An arginine on one strand of the target offers a binder a charged tip, a long aliphatic stem and a backbone open to hydrogen bonding. The target is a Microbispora protein containing a translation elongation factor EF-Tu/EF1A C-terminal domain, and the binder is a nanobody. All structures and effects on binding here are computed, and none has been tested by experiment.

Target sequence: MVAMTVRAKALITLYPPDKGGLTHELPFRTQSLVICAHTAREGRELDRPFQAAITADDEEPLVPGERLHVVTIATNDDDAADYLRPGLRFRLWCGHDVGNGIVSRRVI

Starting nanobody, numbered sequentially rather than by an antibody scheme: QVQLQESGGGLVQAGGSLRLSCAASEHIFSQHFMGWFRQAPGKEREFVAAINRSGGSTYYADSVKGRFTISRDNAKRTQYLQMSSLKPEDTAVYYCAAFNLLQPVRLSELYGYWGQGTQVTVSS

Structure prediction before any mutation:
Amino acid sequence: MVAMTVRAKALITLYPPDKGGLTHELPFRTQSLVICAHTAREGRELDRPFQAAITADDEEPLVPGERLHVVTIATNDDDAADYLRPGLRFRLWCGHDVGNGIVSRRVI
Amino acid sequence: QVQLQESGGGLVQAGGSLRLSCAASEHIFSQHFMGWFRQAPGKEREFVAAINRSGGSTYYADSVKGRFTISRDNAKRTQYLQMSSLKPEDTAVYYCAAFNLLQPVRLSELYGYWGQGTQVTVSS
Repeated sequence: MVAMTVRAKALITLYPPDKGGLTHELPFRTQSLVICAHTAREGRELDRPFQAAITADDEEPLVPGERLHVVTIATNDDDAADYLRPGLRFRLWCGHDVGNGIVSRRVI
Repeated sequence: QVQLQESGGGLVQAGGSLRLSCAASEHIFSQHFMGWFRQAPGKEREFVAAINRSGGSTYYADSVKGRFTISRDNAKRTQYLQMSSLKPEDTAVYYCAAFNLLQPVRLSELYGYWGQGTQVTVSS
């Protein structure tokens, strides 16, 4: 069975350090973040974690602070398509919560 | 008591211009950013544009960059989407939205704030 890459564009913010975020930038191609997608199923709210690569569209580092970063998310998790739908929110995690995002669209 | 109210949609000829407005309550207008999504028939909703709280930073989908301009008037608690050089592909329901991405997510805040939508139709 061939695993399919799921890709989506998103807007993210990395929390400022005084809000619990990282004290350093991430490279514009960041290979190993966990995305905790949020959904509701059968009246319950659920997190669905999956590993993903995140690439900044402007090829600049991802900087903690108030700036929005436009990114492309890529993952080989086959279920991720249901959780990366436009308008859905998600958390970024790498040992602790480091940011938030919202999906802008799927990429084919 | 209107939370988010879009206006300014309508029918316009290709190549034409249209300005959408979104008035919001103070609570919603003070969110980290405000913006627009759109949904064409048979397609998923997609991001169009966003503007941060101060108005100093703007963000656009590639499909509209150079043609659409987002702005805000803090005194009127209204954001605007100026659409120019409109194409039939811009036909969609346009939704105003607001989000806060600066703090750890509370369950009550996960979905953001959304308007009801305003129809834009671009004819050939």

That arginine, target Arg89, initially meets the binder's CDR3. CDR1 and CDR2 reach the target loop carrying Glu66 and Leu68, while the framework covers target Gly87, Ile102 and Ser104. Each step edits the binder and is compared with the parent sequence, the best design so far.

Step 1 is p.His32Asn/p.Phe33Tyr in CDR1. His32 rests on target Thr13 and hydrogen-bonds to the Glu66 backbone, while Phe33 lies against target Leu11 and Leu68. Predicted binding is unchanged, and the parent sequence stays. Asn32 makes no lasting contact, but Tyr33 keeps target Leu68 and bonds to the Glu66 backbone, perhaps compensating.

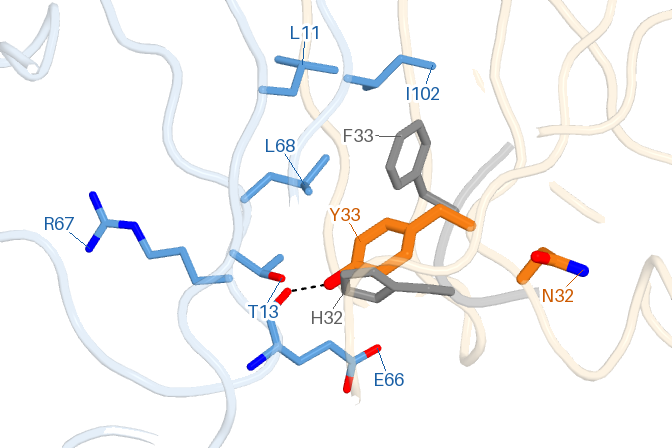
The p.His32Asn/p.Phe33Tyr edits near target Thr13, Glu66 and Leu68, with old side chains gray, new ones orange and target residues blue. Dashes in these pictures mark polar contacts in a single prediction; the text follows the consensus of the predictions, so the two can differ.

Step 2, p.Leu107Val/p.Leu110Ile, changes CDR3 leucines that touch target Glu45 and His38, respectively. The pair is predicted to be neutral and is not kept. Both replacements retain those partners, and binder Val105 gains target His38 and Arg89. Similar aliphatic shapes seem interchangeable here.

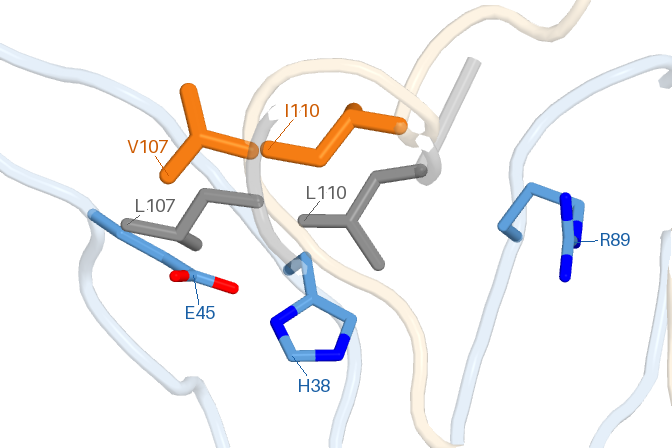
The p.Leu107Val/p.Leu110Ile edits beside target His38, Glu45 and Arg89.

In step 3, p.Leu102Lys/p.Leu110Met replaces CDR3 residues lying against target Glu66 and His38. This variant is far less likely to bind, by the model, and is dropped. It has no reliable placement on the target, so contacts cannot show which edit is responsible.

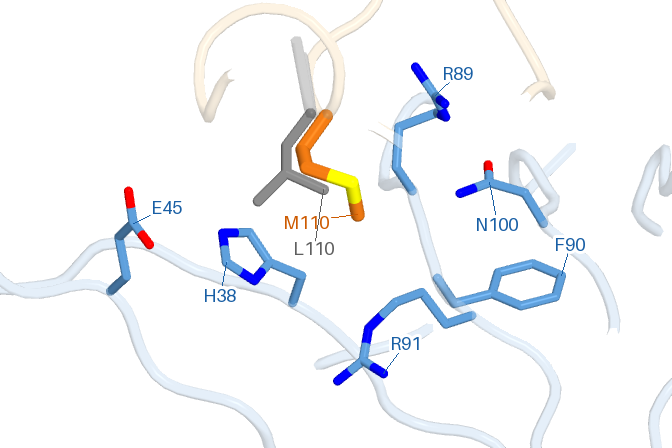
The p.Leu110Met edit near target His38, Arg89 and Arg91.

Step 4 tries p.Phe99Ile/p.Gly112Arg in CDR3, where Phe99 covers target Ile102 and Gly112 grazes target Arg89. The edits are expected to hurt badly and are discarded. No dependable complex emerges. Repulsion between binder Arg112 and target Arg89 is plausible, as is poorer packing without the ring.

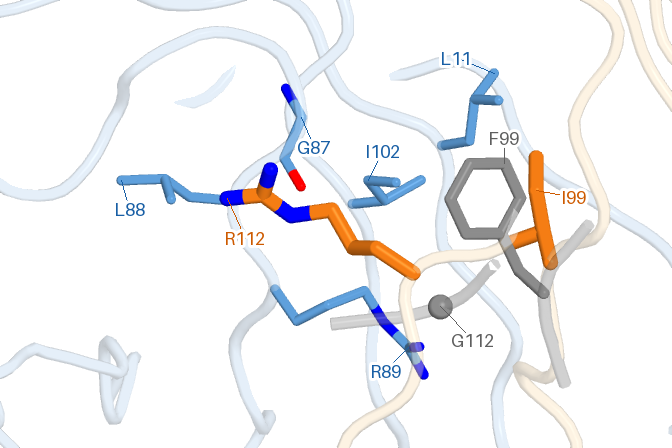
The p.Phe99Ile/p.Gly112Arg edits around target Arg89 and Ile102.

Step 5 is p.Phe33Tyr/p.Leu110Glu, at positions touching target Leu11 and Leu68, and target His38, respectively. Predicted binding is reduced, so the parent sequence stands. Tyr33 behaves as in step 1, which casts suspicion on Glu110. It loses target His38 and only brushes Arg89, forming no salt bridge despite its charge.

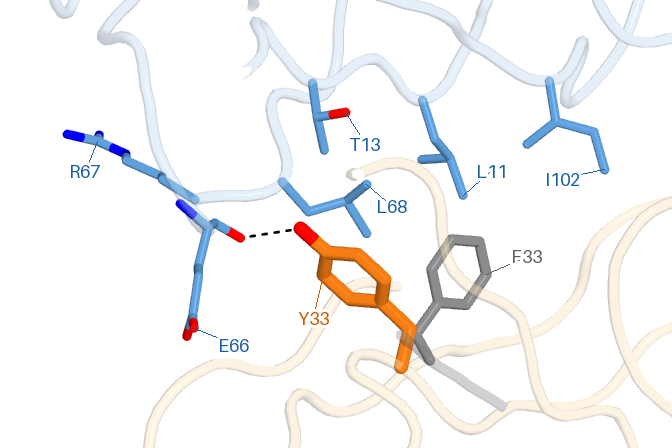
The p.Phe33Tyr edit among target Leu11, Glu66 and Leu68.

Step 6 brings p.Tyr59Trp/p.Leu110Asn. Tyr59 in CDR2 lies on target Leu68 and bonds to its backbone, while Leu110 meets target His38. The pair is predicted to be deleterious and is set aside. Trp59 preserves both interactions and adds target Val70, but Asn110 leaves His38 and binder His32 loses its contacts. Lost nonpolar packing at binder position 110 may again contribute.

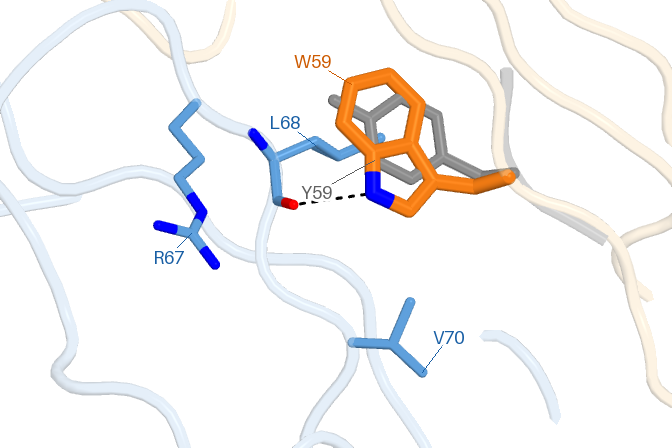
The p.Tyr59Trp edit beside target Arg67, Leu68 and Val70.

With step 7, p.Arg53Lys/p.Leu102Asp alters two neighbors of target Glu66: Arg53 in CDR2 skims it, and Leu102 presses against it. The model makes binding less likely, and neither edit stays. Lys53 has no stable partner. Asp102 forms a salt bridge with target Lys19, but binder Leu101 loses target Ile12 and Arg89. An exposed ion pair may be poor payment for that packing.

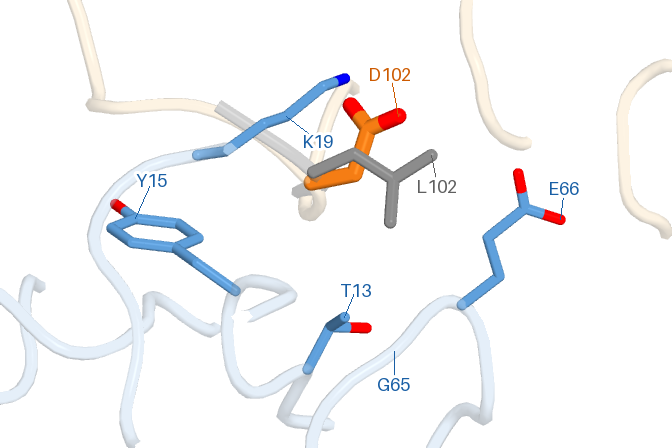
The p.Leu102Asp edit near target Tyr15, Lys19 and Glu66.

Step 8 is p.His32Val/p.Val105Thr. His32 holds target Thr13 and the Glu66 backbone, while Val105 in CDR3 lightly touches target Tyr15, Arg89, Arg91 and Asn100. Predicted binding is about the same, and the parent sequence remains. Neither new residue holds a contact, though binder Leu102 picks up target Thr13. The histidine again looks dispensable.

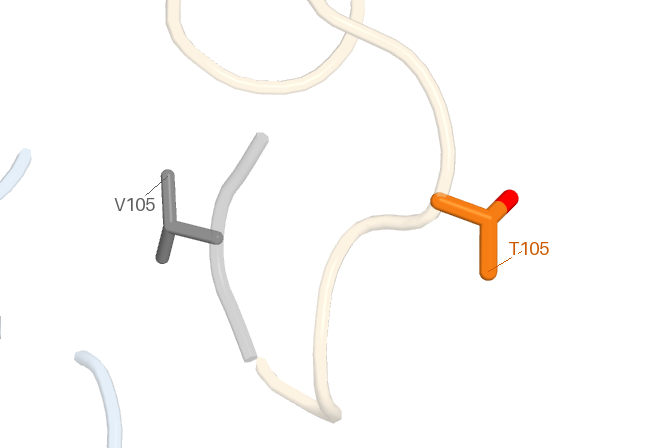
The p.Val105Thr edit, with the old binder laid onto the new pose and no target residue close enough to draw.

Step 9 combines p.Tyr59Trp/p.Leu102Asn, whose original residues contact target Leu68 and Glu66, respectively. The combination is expected to hurt and is not adopted. Trp59 keeps target Leu68 and adds Arg67, but Asn102 makes only glancing contacts. Binder His32 disengages, and binder Phe47 loses its backbone bond to target Ser104. Either edit could be shifting the fit.

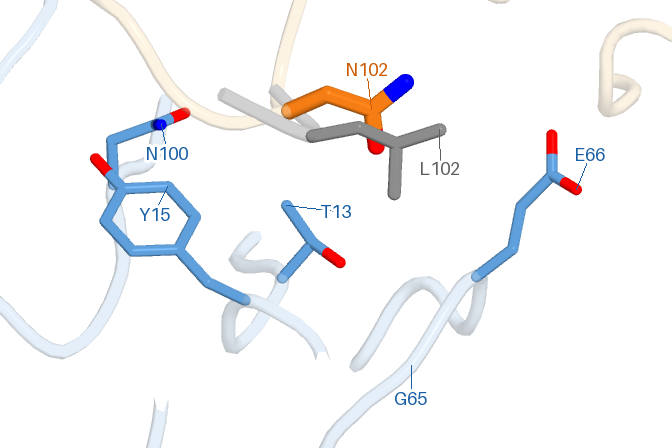
The p.Leu102Asn edit near target Thr13, Tyr15 and Asn100.

Step 10, p.Gln103Glu/p.Tyr111Ile, concerns CDR3. The Gln103 backbone bonds to target Asn100, and Tyr111 skims target His38, Ala40 and Arg89. The predicted effect is neutral, so the parent sequence is retained. Glu103 trades that bond for a salt bridge with target Lys19, while Ile111 stays peripheral. Binder Leu101 gains target Thr13 as His32 lets go, and the exchanges apparently balance.

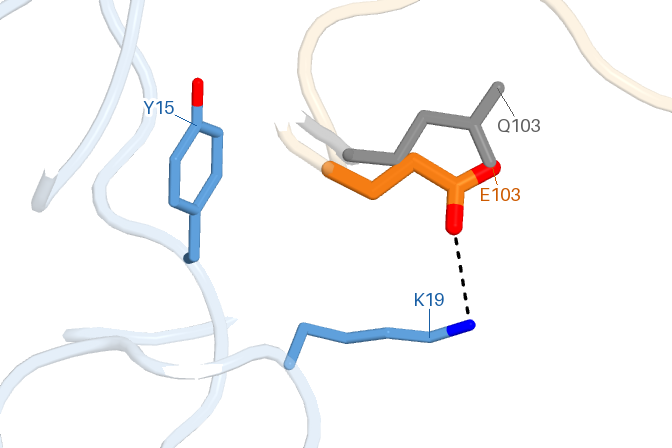
The p.Gln103Glu edit beside target Tyr15 and Lys19.

Step 11 is p.Val105Ile/p.Gly112Val, at CDR3 positions that only brush the target, both near its Arg89. Predicted binding is improved, and this becomes the parent sequence. Ile105 has no consistent contact, whereas Val112 packs against target Arg89. The backbones of binder Leu101 and Leu102 gain bonds to target Thr13 and Asn100, although binder His32 disengages. Valine probably suits the arginine's stem and steadies the loop, but its effect is not isolated.

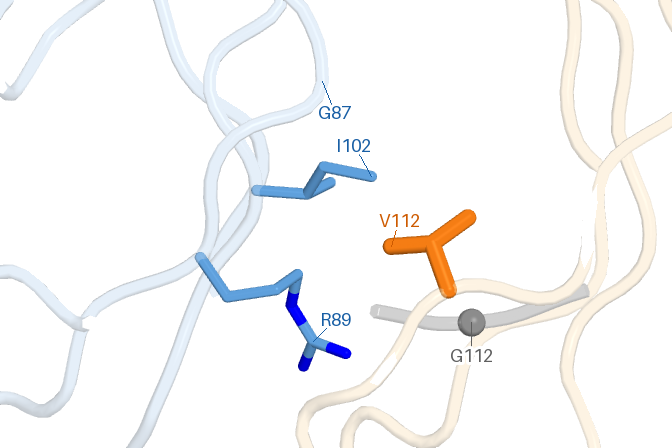
The p.Gly112Val edit with target Gly87, Arg89 and Ile102.

Step 12 tries p.Phe33Leu/p.Leu110Gln. Phe33 touches target Leu68, and Leu110 now nestles among target His38, Arg89, Arg91 and Asn100, with a backbone bond to Arg89. Binding is less likely, by the model, and the pair is dropped. Leu33 keeps its partner, but Gln110 holds none, further suggesting that this patch prefers a nonpolar side chain.

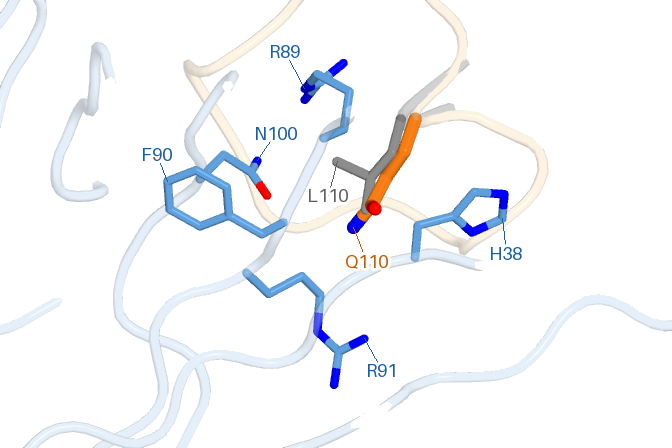
The p.Leu110Gln edit near target His38, Arg89, Arg91 and Asn100.

In step 13, p.Phe99Met/p.Asn100Arg changes the binder residue covering target Ile102 and its neighbor, whose backbone bonds to target Arg89. Predicted binding is unchanged, and the edits are not carried forward. Both interactions survive, though binder Leu101 and Leu102 lose their backbone bonds. Methionine seemingly supplies enough hydrophobic surface, and the bond to Arg89 does not require asparagine.

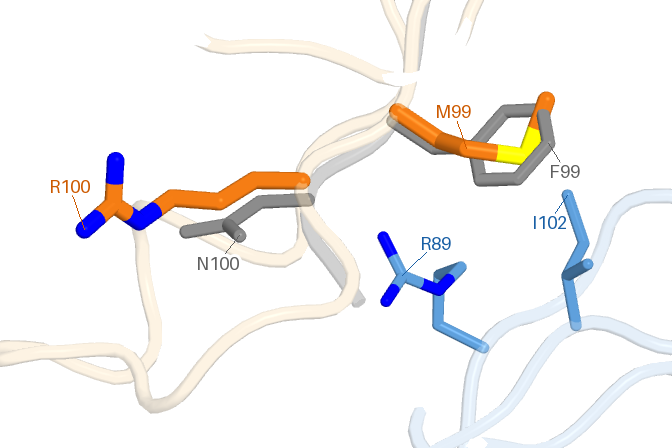
The p.Phe99Met/p.Asn100Arg edits beside target Arg89 and Ile102.

Step 14, p.Phe33Trp/p.Phe99Arg, replaces the rings on target Leu68 and Ile102. The pair is predicted to be strongly deleterious and is discarded. The model cannot place this binder with confidence. A charge against target Ile102, close to Arg89, is a likely problem, though the bulkier Trp33 may also crowd the interface.

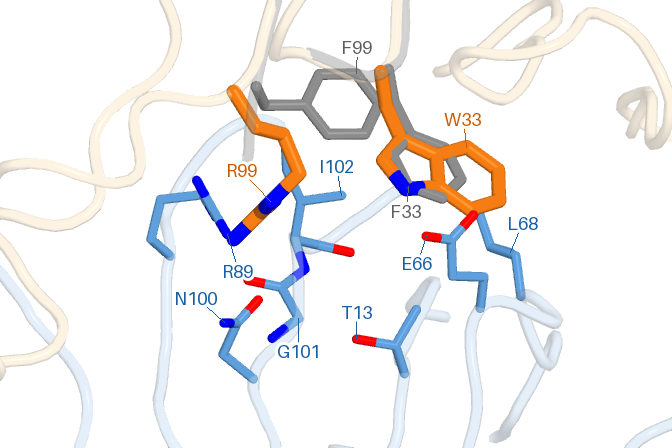
The p.Phe33Trp/p.Phe99Arg variant laid onto the earlier design's pose, near target Leu68, Arg89 and Ile102.

Step 15 is p.His32Leu/p.Tyr59Lys. His32 by now has no regular partner, and Tyr59 rests on target Leu68. The edits are expected to help, and both enter the parent sequence. Leu32 stays out of contact, while Lys59 runs along target Leu11, Leu68 and Val70 and forms a salt bridge with Asp58. Lysine plausibly suits a hydrophobic patch with an acid at its edge.

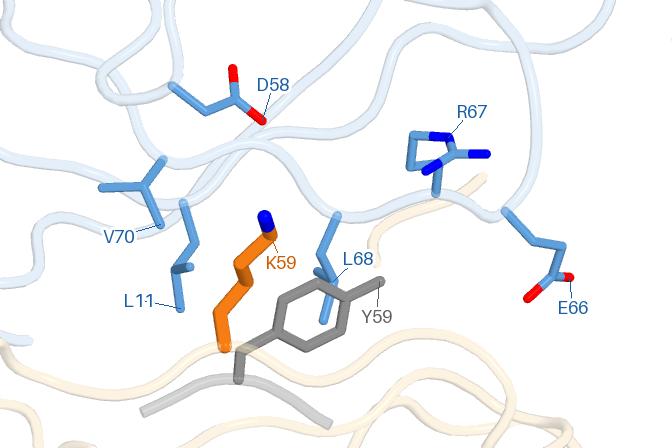
The p.Tyr59Lys edit with target Leu11, Asp58, Leu68 and Val70.

Step 16 makes p.Gln31Ser/p.Tyr111Gln. Gln31 in CDR1 has no persistent contact, and the Tyr111 backbone now bonds to target Arg89. The pair is predicted to be beneficial and joins the parent sequence. Ser31 remains free and Gln111 merely grazes target Arg89, so their own contacts do not explain the gain. It may be indirect, since binder Phe33, Leu102 and Gln103 pick up target Glu66, Asn100 and Tyr15, respectively.

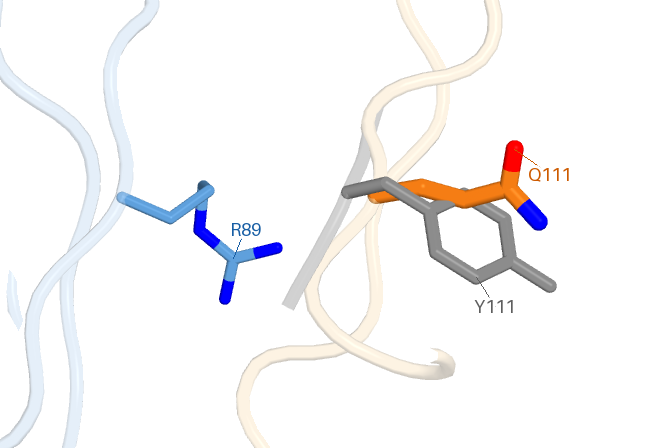
The p.Tyr111Gln edit beside target Arg89.

Step 17 is p.Arg53His/p.Asn100Trp. Arg53 now packs against target Glu66 and forms a salt bridge with it, while binder Asn100 bonds through its backbone to target Arg89. Predicted binding is sharply reduced, and the parent sequence stays. His53 keeps the packing without the salt bridge, and Trp100 keeps the backbone bond. The missing charge pair is the visible loss, but tryptophan's bulk could also strain CDR3.

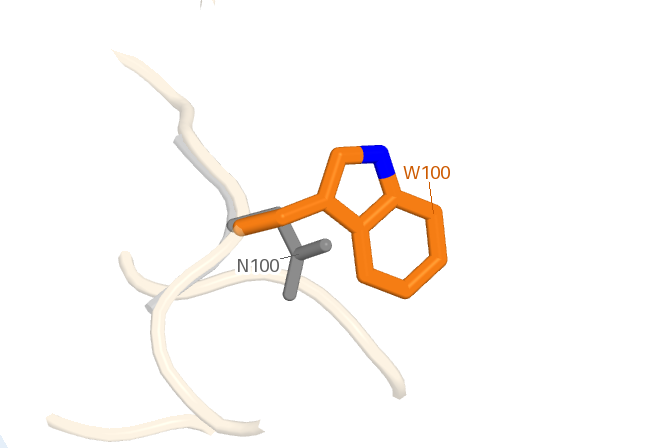
The p.Asn100Trp edit, with no target residue close enough to draw.

Step 18 applies p.Lys59Tyr/p.Gln103Glu. Lys59 spans target Leu11, Leu68, Val70 and Asp58, and Gln103 lies on target Tyr15. The pair is expected to hurt greatly and is not kept. Tyr59 holds only target Leu68, Glu103 swaps target Tyr15 for a salt bridge with Lys19, and binder Phe33 and Asn52 lose target Glu66. Because Glu103 was tolerated in step 10, removing the lysine is the likelier cause, though the background differs.

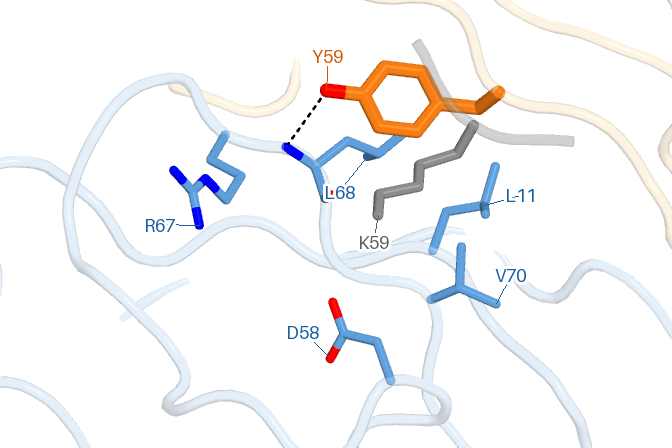
The p.Lys59Tyr edit near target Leu11, Asp58, Leu68 and Val70.

The best design is the one from step 16, carrying p.Gln31Ser/p.His32Leu/p.Tyr59Lys/p.Val105Ile/p.Tyr111Gln/p.Gly112Val. Its modeled interface is confident, and its predicted binding is much improved over the start.

Final sequence: QVQLQESGGGLVQAGGSLRLSCAASEHIFSSLFMGWFRQAPGKEREFVAAINRSGGSTKYADSVKGRFTISRDNAKRTQYLQMSSLKPEDTAVYYCAAFNLLQPIRLSELQVYWGQGTQVTVSS

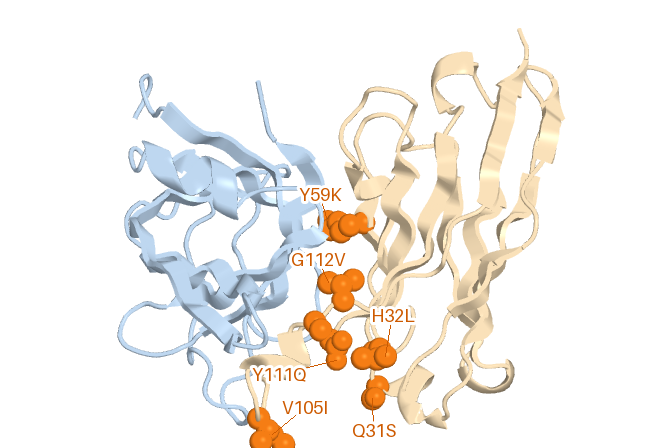
The whole final complex, with the target pale blue, the binder pale orange and side chains that differ from the start as orange spheres.

Although every edit comes paired with another, the predictions favor a consistent pattern. Around target Arg89 and Ile102, they favor nonpolar packing: phenylalanine or methionine at binder position 99, leucine or isoleucine at 110, and valine at 112. Binder residues 100 to 102 add backbone bonds to target Arg89, Thr13 and Asn100, with leucines at 101 and 102 supplying packing.

On the other side, the predictions favor Lys59 reaching across target Leu11, Leu68 and Val70 to Asp58, Arg53 paired with target Glu66, and phenylalanine or tyrosine at binder position 33. Framework Phe37, Glu44, Phe47 and Trp114 complete the interface, though no step tests them, while binder positions 32 and 105 appear permissive.

The choices to avoid, by the model, are polar or charged residues at binder positions 102 and 110, arginine at 99 or 112, and tryptophan at 59. Salt bridges to target Lys19 form readily, but none accompanies a predicted gain.